# A nanobody against the C-terminal domain of a tetracyclin repressor-like protein

The target is a tetracyclin repressor-like C-terminal domain-containing protein from unclassified Candidatus Eisenbacteria. The binder is a nanobody, a single antibody domain that recognizes its target mainly through three loops, CDR1 to CDR3. Both chains are numbered sequentially from their first residue.

Target sequence: MDDPEHDFWHAVDAIRERDPRYRREAYAFLMAALGHAVASLPAERRMDPQRRHLSGGELVDGAVALARREFGVMAPTVFREWGVTRAEDLGVMVFQLVEAGQLSARPEDRLEDFAGGPDLLERLGDEARTGPGPARA

Starting nanobody: QVQLVQSGGGLVQAGGSLRLSCAASVRLSVFEWTGWYRQAPGKQRELVADILNDGGTLYADSGKGRFTISRDNAKNTVYLQMNRLKPEDTAVYYCHAEGGLSGMPPAWGQGTQVTVSS

Modelled complex:
């Protein structure tokens, strides 16, 4: 275990050989989004072992927040280029990374735990009333 | 399963210092939290300090200003530097590591006795 970045990208490349739906960059973003969401929890929640773990929905919320901050109005376009168009896509990547030993989580959660709430691209700002619209799809 | 192997600890006089170490069998970046809890006789296990994957740190009030948590990702090891120790710091110290997603129990180290004599 010489280089954590090397091990991560090796794992991602192996995942993508079996399932090429998502760009390499999307996996790194997901890891950043998880860390961002955890760091954004209130201190009292982070101090409580019973309350400090994210649900799938909270990870999706964190990914949306980070994407809007990092990509602004381009966030839906970036996600489309990554192949990440539904919240369940984030769930699939989580389970892939767990299986590959790159995340520690028990997959008792189901993909449907990631699917609750408003449409992912709409949350990123790609609504028919405000965003570039279907022409980007 | 993840293995956490602790070292350090022991007997020290009040005012002294100890450094605890916790080596993980996997990369620390697999977890969102790594750190220490402690349990004194007759008391509940309580958080001492955590370090997040992004390097952010959290300290319980009991050790704030005296304890410093750090990590060495190349060695997959987390450290707790404890200075100006008091008899009330006497406890078994457990390192832990946890993922950020719900449904995961923490991994725990074997425990290290710290005894601070007055």
């Amino acid at each position: 275990m010489d280089d954590p970045e090397h091990d991560f990208w090796h794992a991602v490349d192996a995942i993508r050989e079996r399932d090429p739906r998502y760009r390499r960059e999307a996996y790194a973003f997901l890891m950043a989004a998880l860390g961002h969401a955890v760091a954004s929890l209130p201190a009292e929640r982070r101090m409580d072992p019973q309350r400090r773990h994210l649900s799938g929905g909270e990870l999706v919320d964190g990914a949306v927040a980070l994407a809007r901050r990092e990509f602004g109005v381009m966030a839906p376009t970036v996600f489309r280029e990554w192949g990440v168009t539904r919240a369940e896509d984030l769930g699939v990547m989580v389970f892939q990374l767990v299986e590959a030993g790159q995340l520690s989580a028990r997959p008792e959660d189901r993909l449907e735990d990631f699917a609750g709430g408003p449409d992912l691209l709409e949350r990123l700002g790609d609504e028919a009333r405000t965003g570039p619209g279907p022409a980007r799809a | 399963q993840v293995q956490l192997v602790q070292s350090g600890g022991g007997l020290v006089q009040a005012g002294g210092s100890l450094r605890l170490s916790c080596a993980a069998s996997v990369r620390l970046s697999v977890f969102e939290w790594t750190g220490w809890y402690r349990q004194a006789p007759g008391k509940q296990r309580e958080l001492v300090a955590d370090i997040l994957n992004d390097g952010g740190t959290l300290y319980a009030d009991s050790g704030k200003g005296r304890f410093t948590i750090s990590r060495d990702n190349a060695k997959n090891t987390v450290y707790l530097q404890m200075n100006r120790l008091k008899p009330e710091d006497t406890a078994v110290y457990y390192c832990h590591a946890e993922g950020g997603l719900s449904g995961m129990p923490p991994a725990w180290g074997q425990g290290t006795q710290v005894t601070v004599s007055s």

In the modelled complex, the nanobody sits over a site built from helices and the loops between them. CDR3 is central. Its L101 lies among the target's L34, L54, L59, V94 and A105, while its E98 forms a salt bridge with R52 and a hydrogen bond to H53. CDR1 runs along the target loop from Q102 to S104, and W33 rests on V38 and R52. From CDR2, D50 also pairs with R52, L52 meets A39, and L58 covers R46 and M47.

None of this comes from the bench: the structures and the effects of mutations alike are model-based predictions. Each mutant below is compared with the reference, meaning the best design so far.

## M to E at position 104

M104, in CDR3, packs against the target's S104, A105 and R106 in the reference. The mutation replaces this flexible, nonpolar side chain with a negatively charged one. The mutant comes out ahead in the prediction and becomes the reference. E104 keeps all three packing contacts and adds hydrogen bonds to S104 and to the backbone of A105 and R106. A likely reason is that a polar, acidic side chain suits a stretch offering hydrogen-bonding groups and a positively charged arginine.

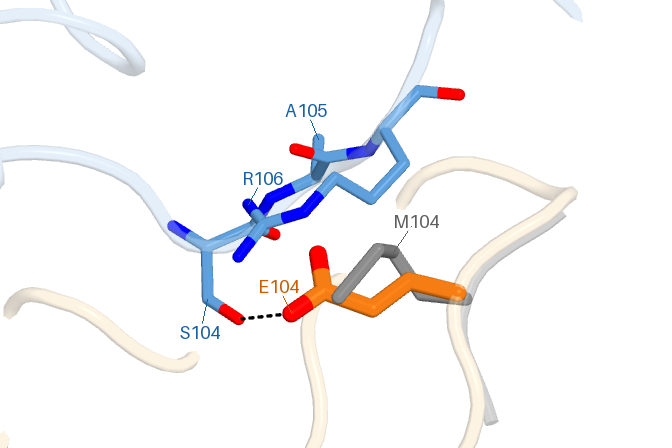
Close-up of M to E at position 104, with the old side chain gray, the new one orange and the target's S104, A105 and R106 blue. The close-ups each come from a single predicted structure, whose polar contacts are dashed; the text follows the consensus of the predictions, so the two can differ.

## S to K at position 102

S102 is also in CDR3, where its backbone hydrogen-bonds to the backbone of the target's L54. The mutation swaps a small polar side chain for a long, positively charged one. This mutant scores above the reference in the prediction and replaces it. K102 keeps the backbone hydrogen bond, but its side chain shows no new steady contact, so the contacts do not explain the gain.

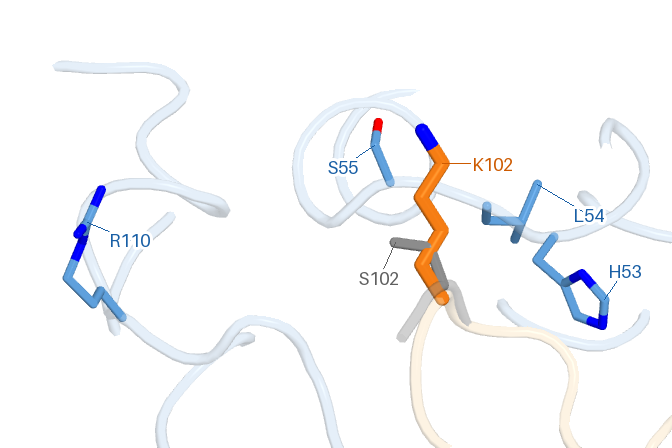
Close-up of S to K at position 102, with the target's H53, L54, S55 and R110.

## V to S at position 30

V30, in CDR1, packs against the target's Q102, L103 and S104, and its backbone hydrogen-bonds to that of S104. The mutation makes the side chain smaller and polar. It is expected to hurt binding badly, and the reference stays. S30 keeps the backbone hydrogen bond but no longer packs on S104. Elsewhere, the binder's R27 loses its hydrogen bond to Q102, and L101 its packing on A105. Serine probably offers too little nonpolar surface here.

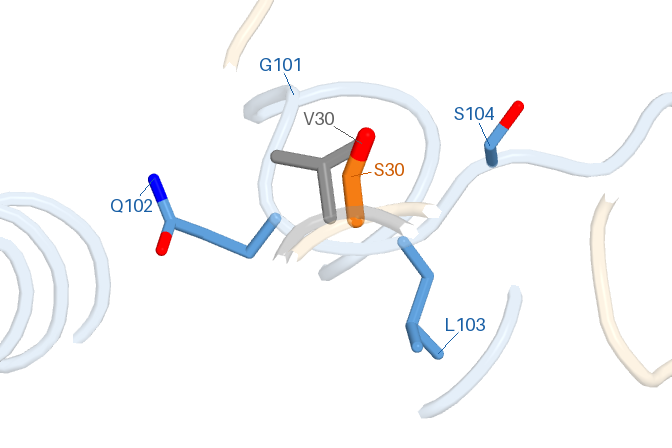
Close-up of V to S at position 30, with the target's G101, Q102, L103 and S104.

## D to E at position 50, K to E at position 102 and G to Q at position 103

Three mutations arrive together. D50, in CDR2, forms a salt bridge with the target's R52; K102 contributes its backbone hydrogen bond to L54; G103, in CDR3, only grazes R106 and E108. The combination is predicted to bind much worse, and the reference is kept. E50 retains the salt bridge, E102 packs on H53 while keeping its backbone bond, and Q103 packs on R106. The binder's H96 even gains a hydrogen bond to R52. Against this, the binder's W33 loses packing on R46, Y37 on P49 and E104 on R106. The blame cannot be divided among the three mutations.

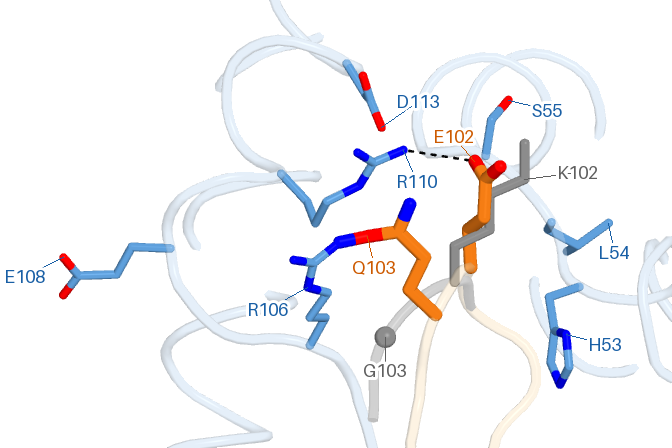
Close-up of K to E at position 102 and G to Q at position 103, with the target's H53, L54, S55, R106, E108, R110 and D113.

## L to V at position 101

L101, in CDR3, packs against the target's L34, L54, L59, V94 and A105, a largely nonpolar group. Valine is also nonpolar, but shorter. The mutant falls far behind in the prediction, so L101 remains in the reference. V101 makes only slight contact with L34, H53, L54 and A105, and no longer reaches L59 or V94. The lost length is the probable cause.

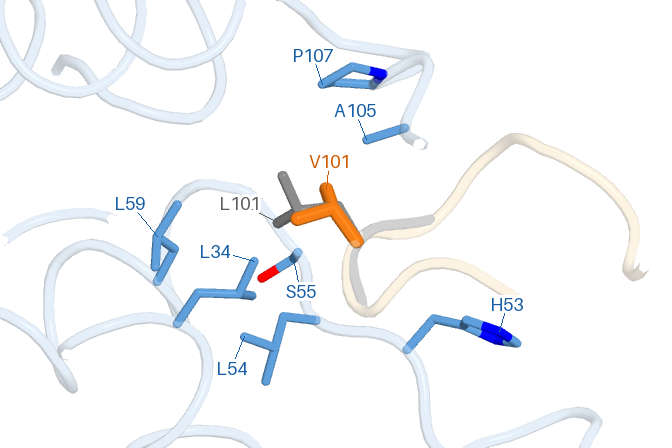
Close-up of L to V at position 101, with the target's L34, H53, L54, S55, L59, A105 and P107.

## E to D at position 98

E98, in CDR3, holds two target residues: R52 through a salt bridge and H53 through a hydrogen bond. Aspartate carries the same charge on a shorter side chain. The mutant scores below the reference, which is unchanged. D98 still hydrogen-bonds to H53 and packs on it, but the salt bridge with R52 is gone, as is the packing of the binder's L101 on L54. The shorter side chain probably cannot serve both partners.

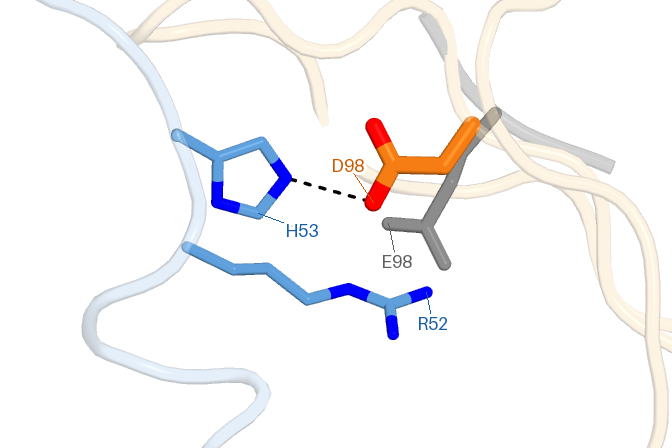
Close-up of E to D at position 98, with the target's R52 and H53.

## S to D at position 29

S29, in CDR1, lies at the edge of the interface and makes only passing contact with the target's M31. The mutation introduces a negative charge. It is expected to hurt, and S29 stays in the reference. D29 has no steady contact with the target. A charged group gains little beside a nonpolar methionine, though so slight a change in contacts explains the result only in part.

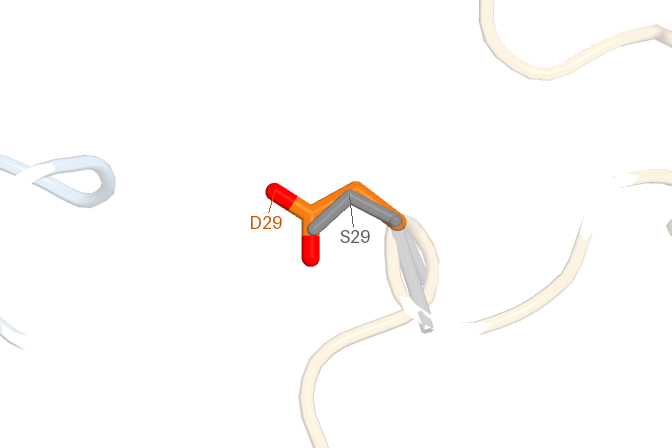
Close-up of S to D at position 29, where no target residue is close enough to be drawn.

## L to N at position 101

The mutation returns to L101 and its nonpolar neighbors on the target: L34, L54, L59, V94 and A105. Asparagine is polar and somewhat smaller in its nonpolar reach. The prediction puts this mutant far below the reference, which stands. The model does not settle on a reliable placement for the complex, so no new contacts can be read. A polar side chain is probably a poor match for these surroundings.

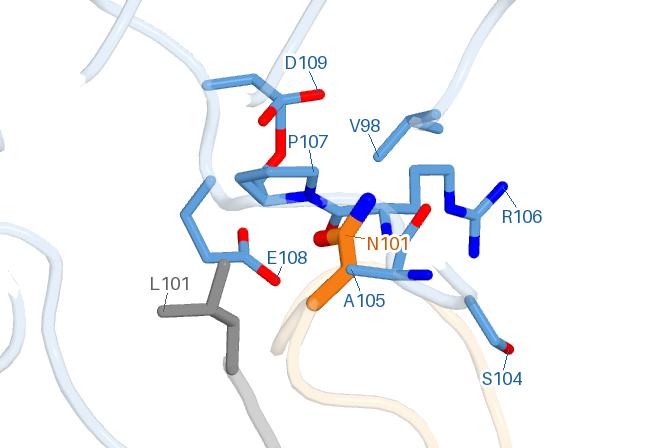
Close-up of L to N at position 101, laid onto the earlier design's pose, with the target's V98, S104, A105, R106, P107, E108 and D109.

## V to G at position 30, G to Q at position 99 and L to I at position 101

Again three mutations come at once. V30 packs along the target's Q102 to S104, G99 in CDR3 lightly touches H53 and S104, and L101 fills its nonpolar site. The triple mutant is predicted to bind far worse and is not carried forward. G30 has no steady contact, and I101 packs on L34 alone. Q99 does gain packing on L103 and S104, but the binder's R27 loses its hydrogen bond to Q102 and F31 its packing on S104. The losses at positions 30 and 101 fit the result, without showing how much each mutation contributes.

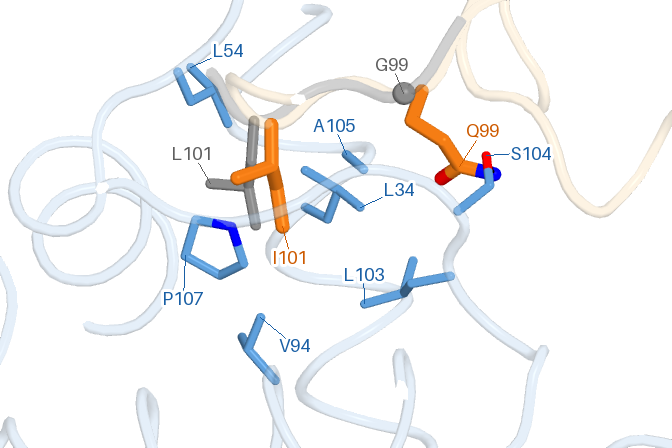
Close-up of L to I at position 101 and G to Q at position 99, with the target's L34, L54, V94, L103, S104, A105 and P107.

## G to V at position 99

Here G99, with its light touch on the target's H53 and S104, changes alone. Valine adds a branched nonpolar side chain. The mutant comes out far behind in the prediction, and the reference keeps its glycine. V99 does pack on L34 and L103, and the binder's E32 and P105 gain packing on G35 and R106. Yet R27 loses its hydrogen bond to Q102, V30 its backbone hydrogen bond with S104, and Y37 its packing on P49. The added bulk may disturb neighboring contacts worth more than the new ones.

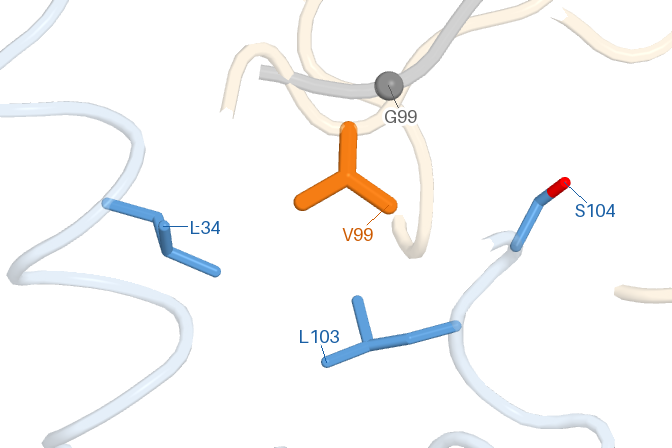
Close-up of G to V at position 99, with the target's L34, L103 and S104.

## E to K at position 104

E104 packs on the target's R106 and, in this comparison, forms a salt bridge with it. The mutation reverses the charge. The mutant is predicted to bind worse, so E104 stays. K104 packs on A105 and R106, and the binder's K102 gains packing on L54, but the salt bridge is lost. Placing a positive charge beside R106 is the likely drawback.

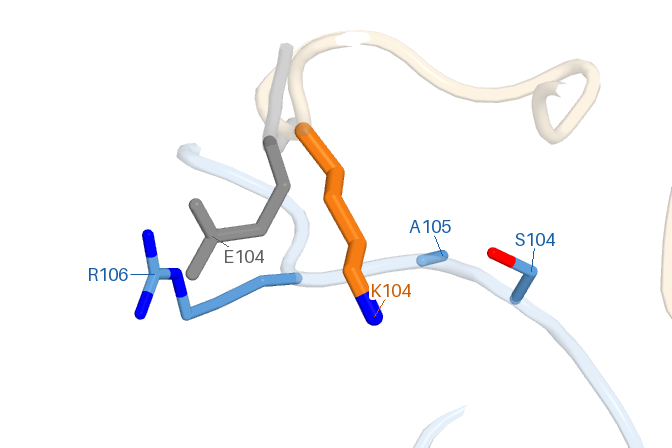
Close-up of E to K at position 104, with the target's S104, A105 and R106.

## L to P at position 101

L101 and its five packing partners on the target are tested once more, now with proline, which is nonpolar but rigid. The mutant scores far below the reference, which does not change. As with asparagine, the model finds no dependable placement, so there are no contacts to compare. Proline's restricted shape probably suits neither the loop nor the site that leucine fills.

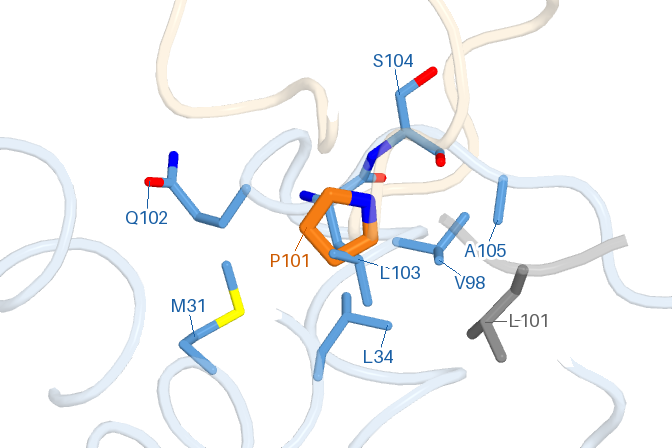
Close-up of L to P at position 101, laid onto the earlier design's pose, with the target's M31, L34, V98, Q102, L103, S104 and A105.

## N to R at position 53

N53, in CDR2, has no steady contact with the target. Arginine is much longer and positively charged. The mutation is expected to help, and R53 enters the reference. Its side chain packs on the target's M31 and hydrogen-bonds to the backbone of the same residue. The extra length probably lets CDR2 reach a part of the target that asparagine leaves untouched.

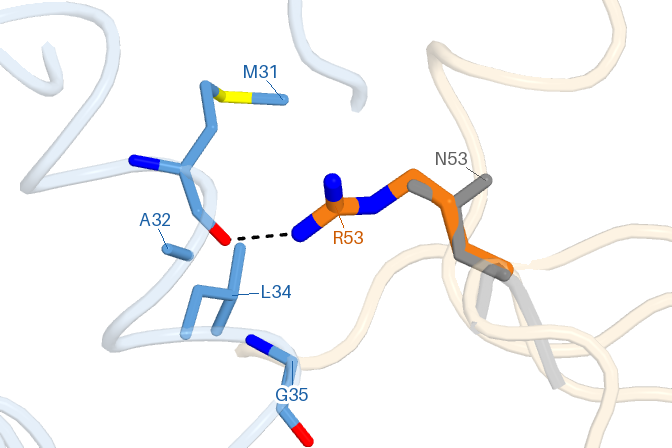
Close-up of N to R at position 53, with the target's M31, A32, L34 and G35.

## D to F at position 54

D54, the next residue in CDR2, just brushes the target's A39. Phenylalanine is large, aromatic and uncharged. The mutant is predicted to bind far worse, and the reference retains D54. No trustworthy placement emerges, so the contacts cannot say why; the bulk of the ring may be hard to accommodate.

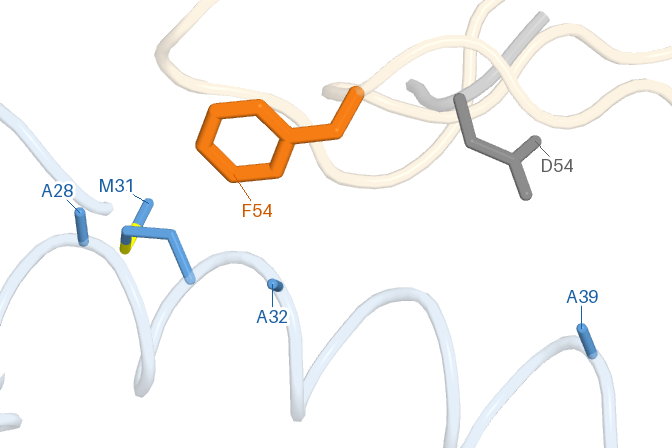
Close-up of D to F at position 54, with the target's A28, M31, A32 and A39.

## E to K at position 104, with R53 in place

The charge reversal is repeated in the new reference. Here E104 packs on the target's S104, A105 and R106, and hydrogen-bonds to S104 and to the backbone of A105 and R106. The mutant again comes out behind in the prediction, and the reference holds. K104 keeps only its packing on R106. The loss of hydrogen bonds and the like charges of lysine and arginine both fit the result.

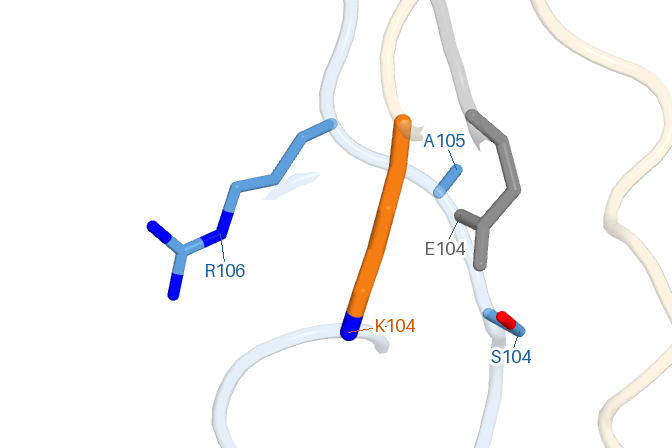
Close-up of E to K at position 104 in the R53 background, with the target's S104, A105 and R106.

## V to I at position 30, W to Y at position 33 and L to I at position 58

Three mutations are combined across CDR1 and CDR2. V30 packs on the target's Q102 and L103, with its backbone bonded to that of S104; W33 packs on V38, R46 and R52; L58 packs on R46 and M47. The triple mutant scores above the reference and takes its place. I30 also packs on S104, and Y33 gives up R46 but gains a hydrogen bond to the backbone of R52. I58 keeps the contacts of L58. Slightly more nonpolar bulk at position 30 and a polar group at position 33 may both help, but their shares cannot be separated.

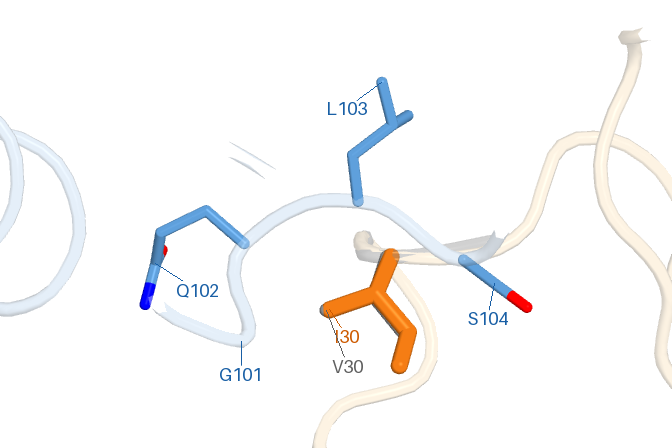
Close-up of V to I at position 30, with the target's G101, Q102, L103 and S104.

## The final design

The last reference is the best design overall, and it is predicted to bind far better than the starting nanobody. It carries I30, Y33, R53, I58, K102 and E104. In its confidently modelled complex, K102 also packs on the target's H53 and L54, and R27 packs on P4 and D7.

Final nanobody: QVQLVQSGGGLVQAGGSLRLSCAASVRLSIFEYTGWYRQAPGKQRELVADILRDGGTIYADSGKGRFTISRDNAKNTVYLQMNRLKPEDTAVYYCHAEGGLKGEPPAWGQGTQVTVSS

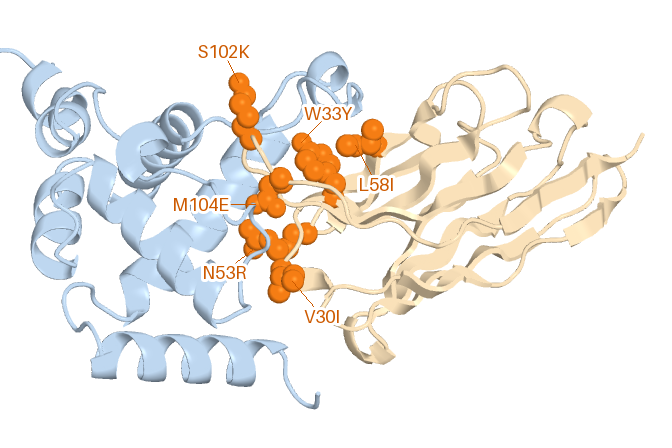
The whole final complex, with the target pale blue, the binder pale orange and the side chains that differ from the start shown as orange spheres.

## What this target wants from a binder

The predictions favor a nonpolar anchor at the center of CDR3. At position 101, leucine fits the site around the target's L34, L54, L59 and V94; valine, asparagine and proline each fare far worse alone, and isoleucine appears only in a losing combination. Nearby, the target's R52 calls for negative charge. Glutamate at position 98 reaches both R52 and H53, which aspartate does not, and D50 supplies a second salt bridge.

Position 104 favors glutamate, which outscores both methionine and lysine beside the target's S104 to R106. Position 30 needs nonpolar bulk along Q102 to S104: serine is predicted to be much worse than valine, while isoleucine succeeds only in company with Y33 and I58, so its own merit is unproven. Position 99 is best left as glycine, since valine there costs more than its new contacts return.

At the rim, a long side chain such as R53 can profitably reach M31, but phenylalanine at position 54 and aspartate at position 29 are best avoided. Lysine at position 102 is favored over serine for reasons the contacts leave open.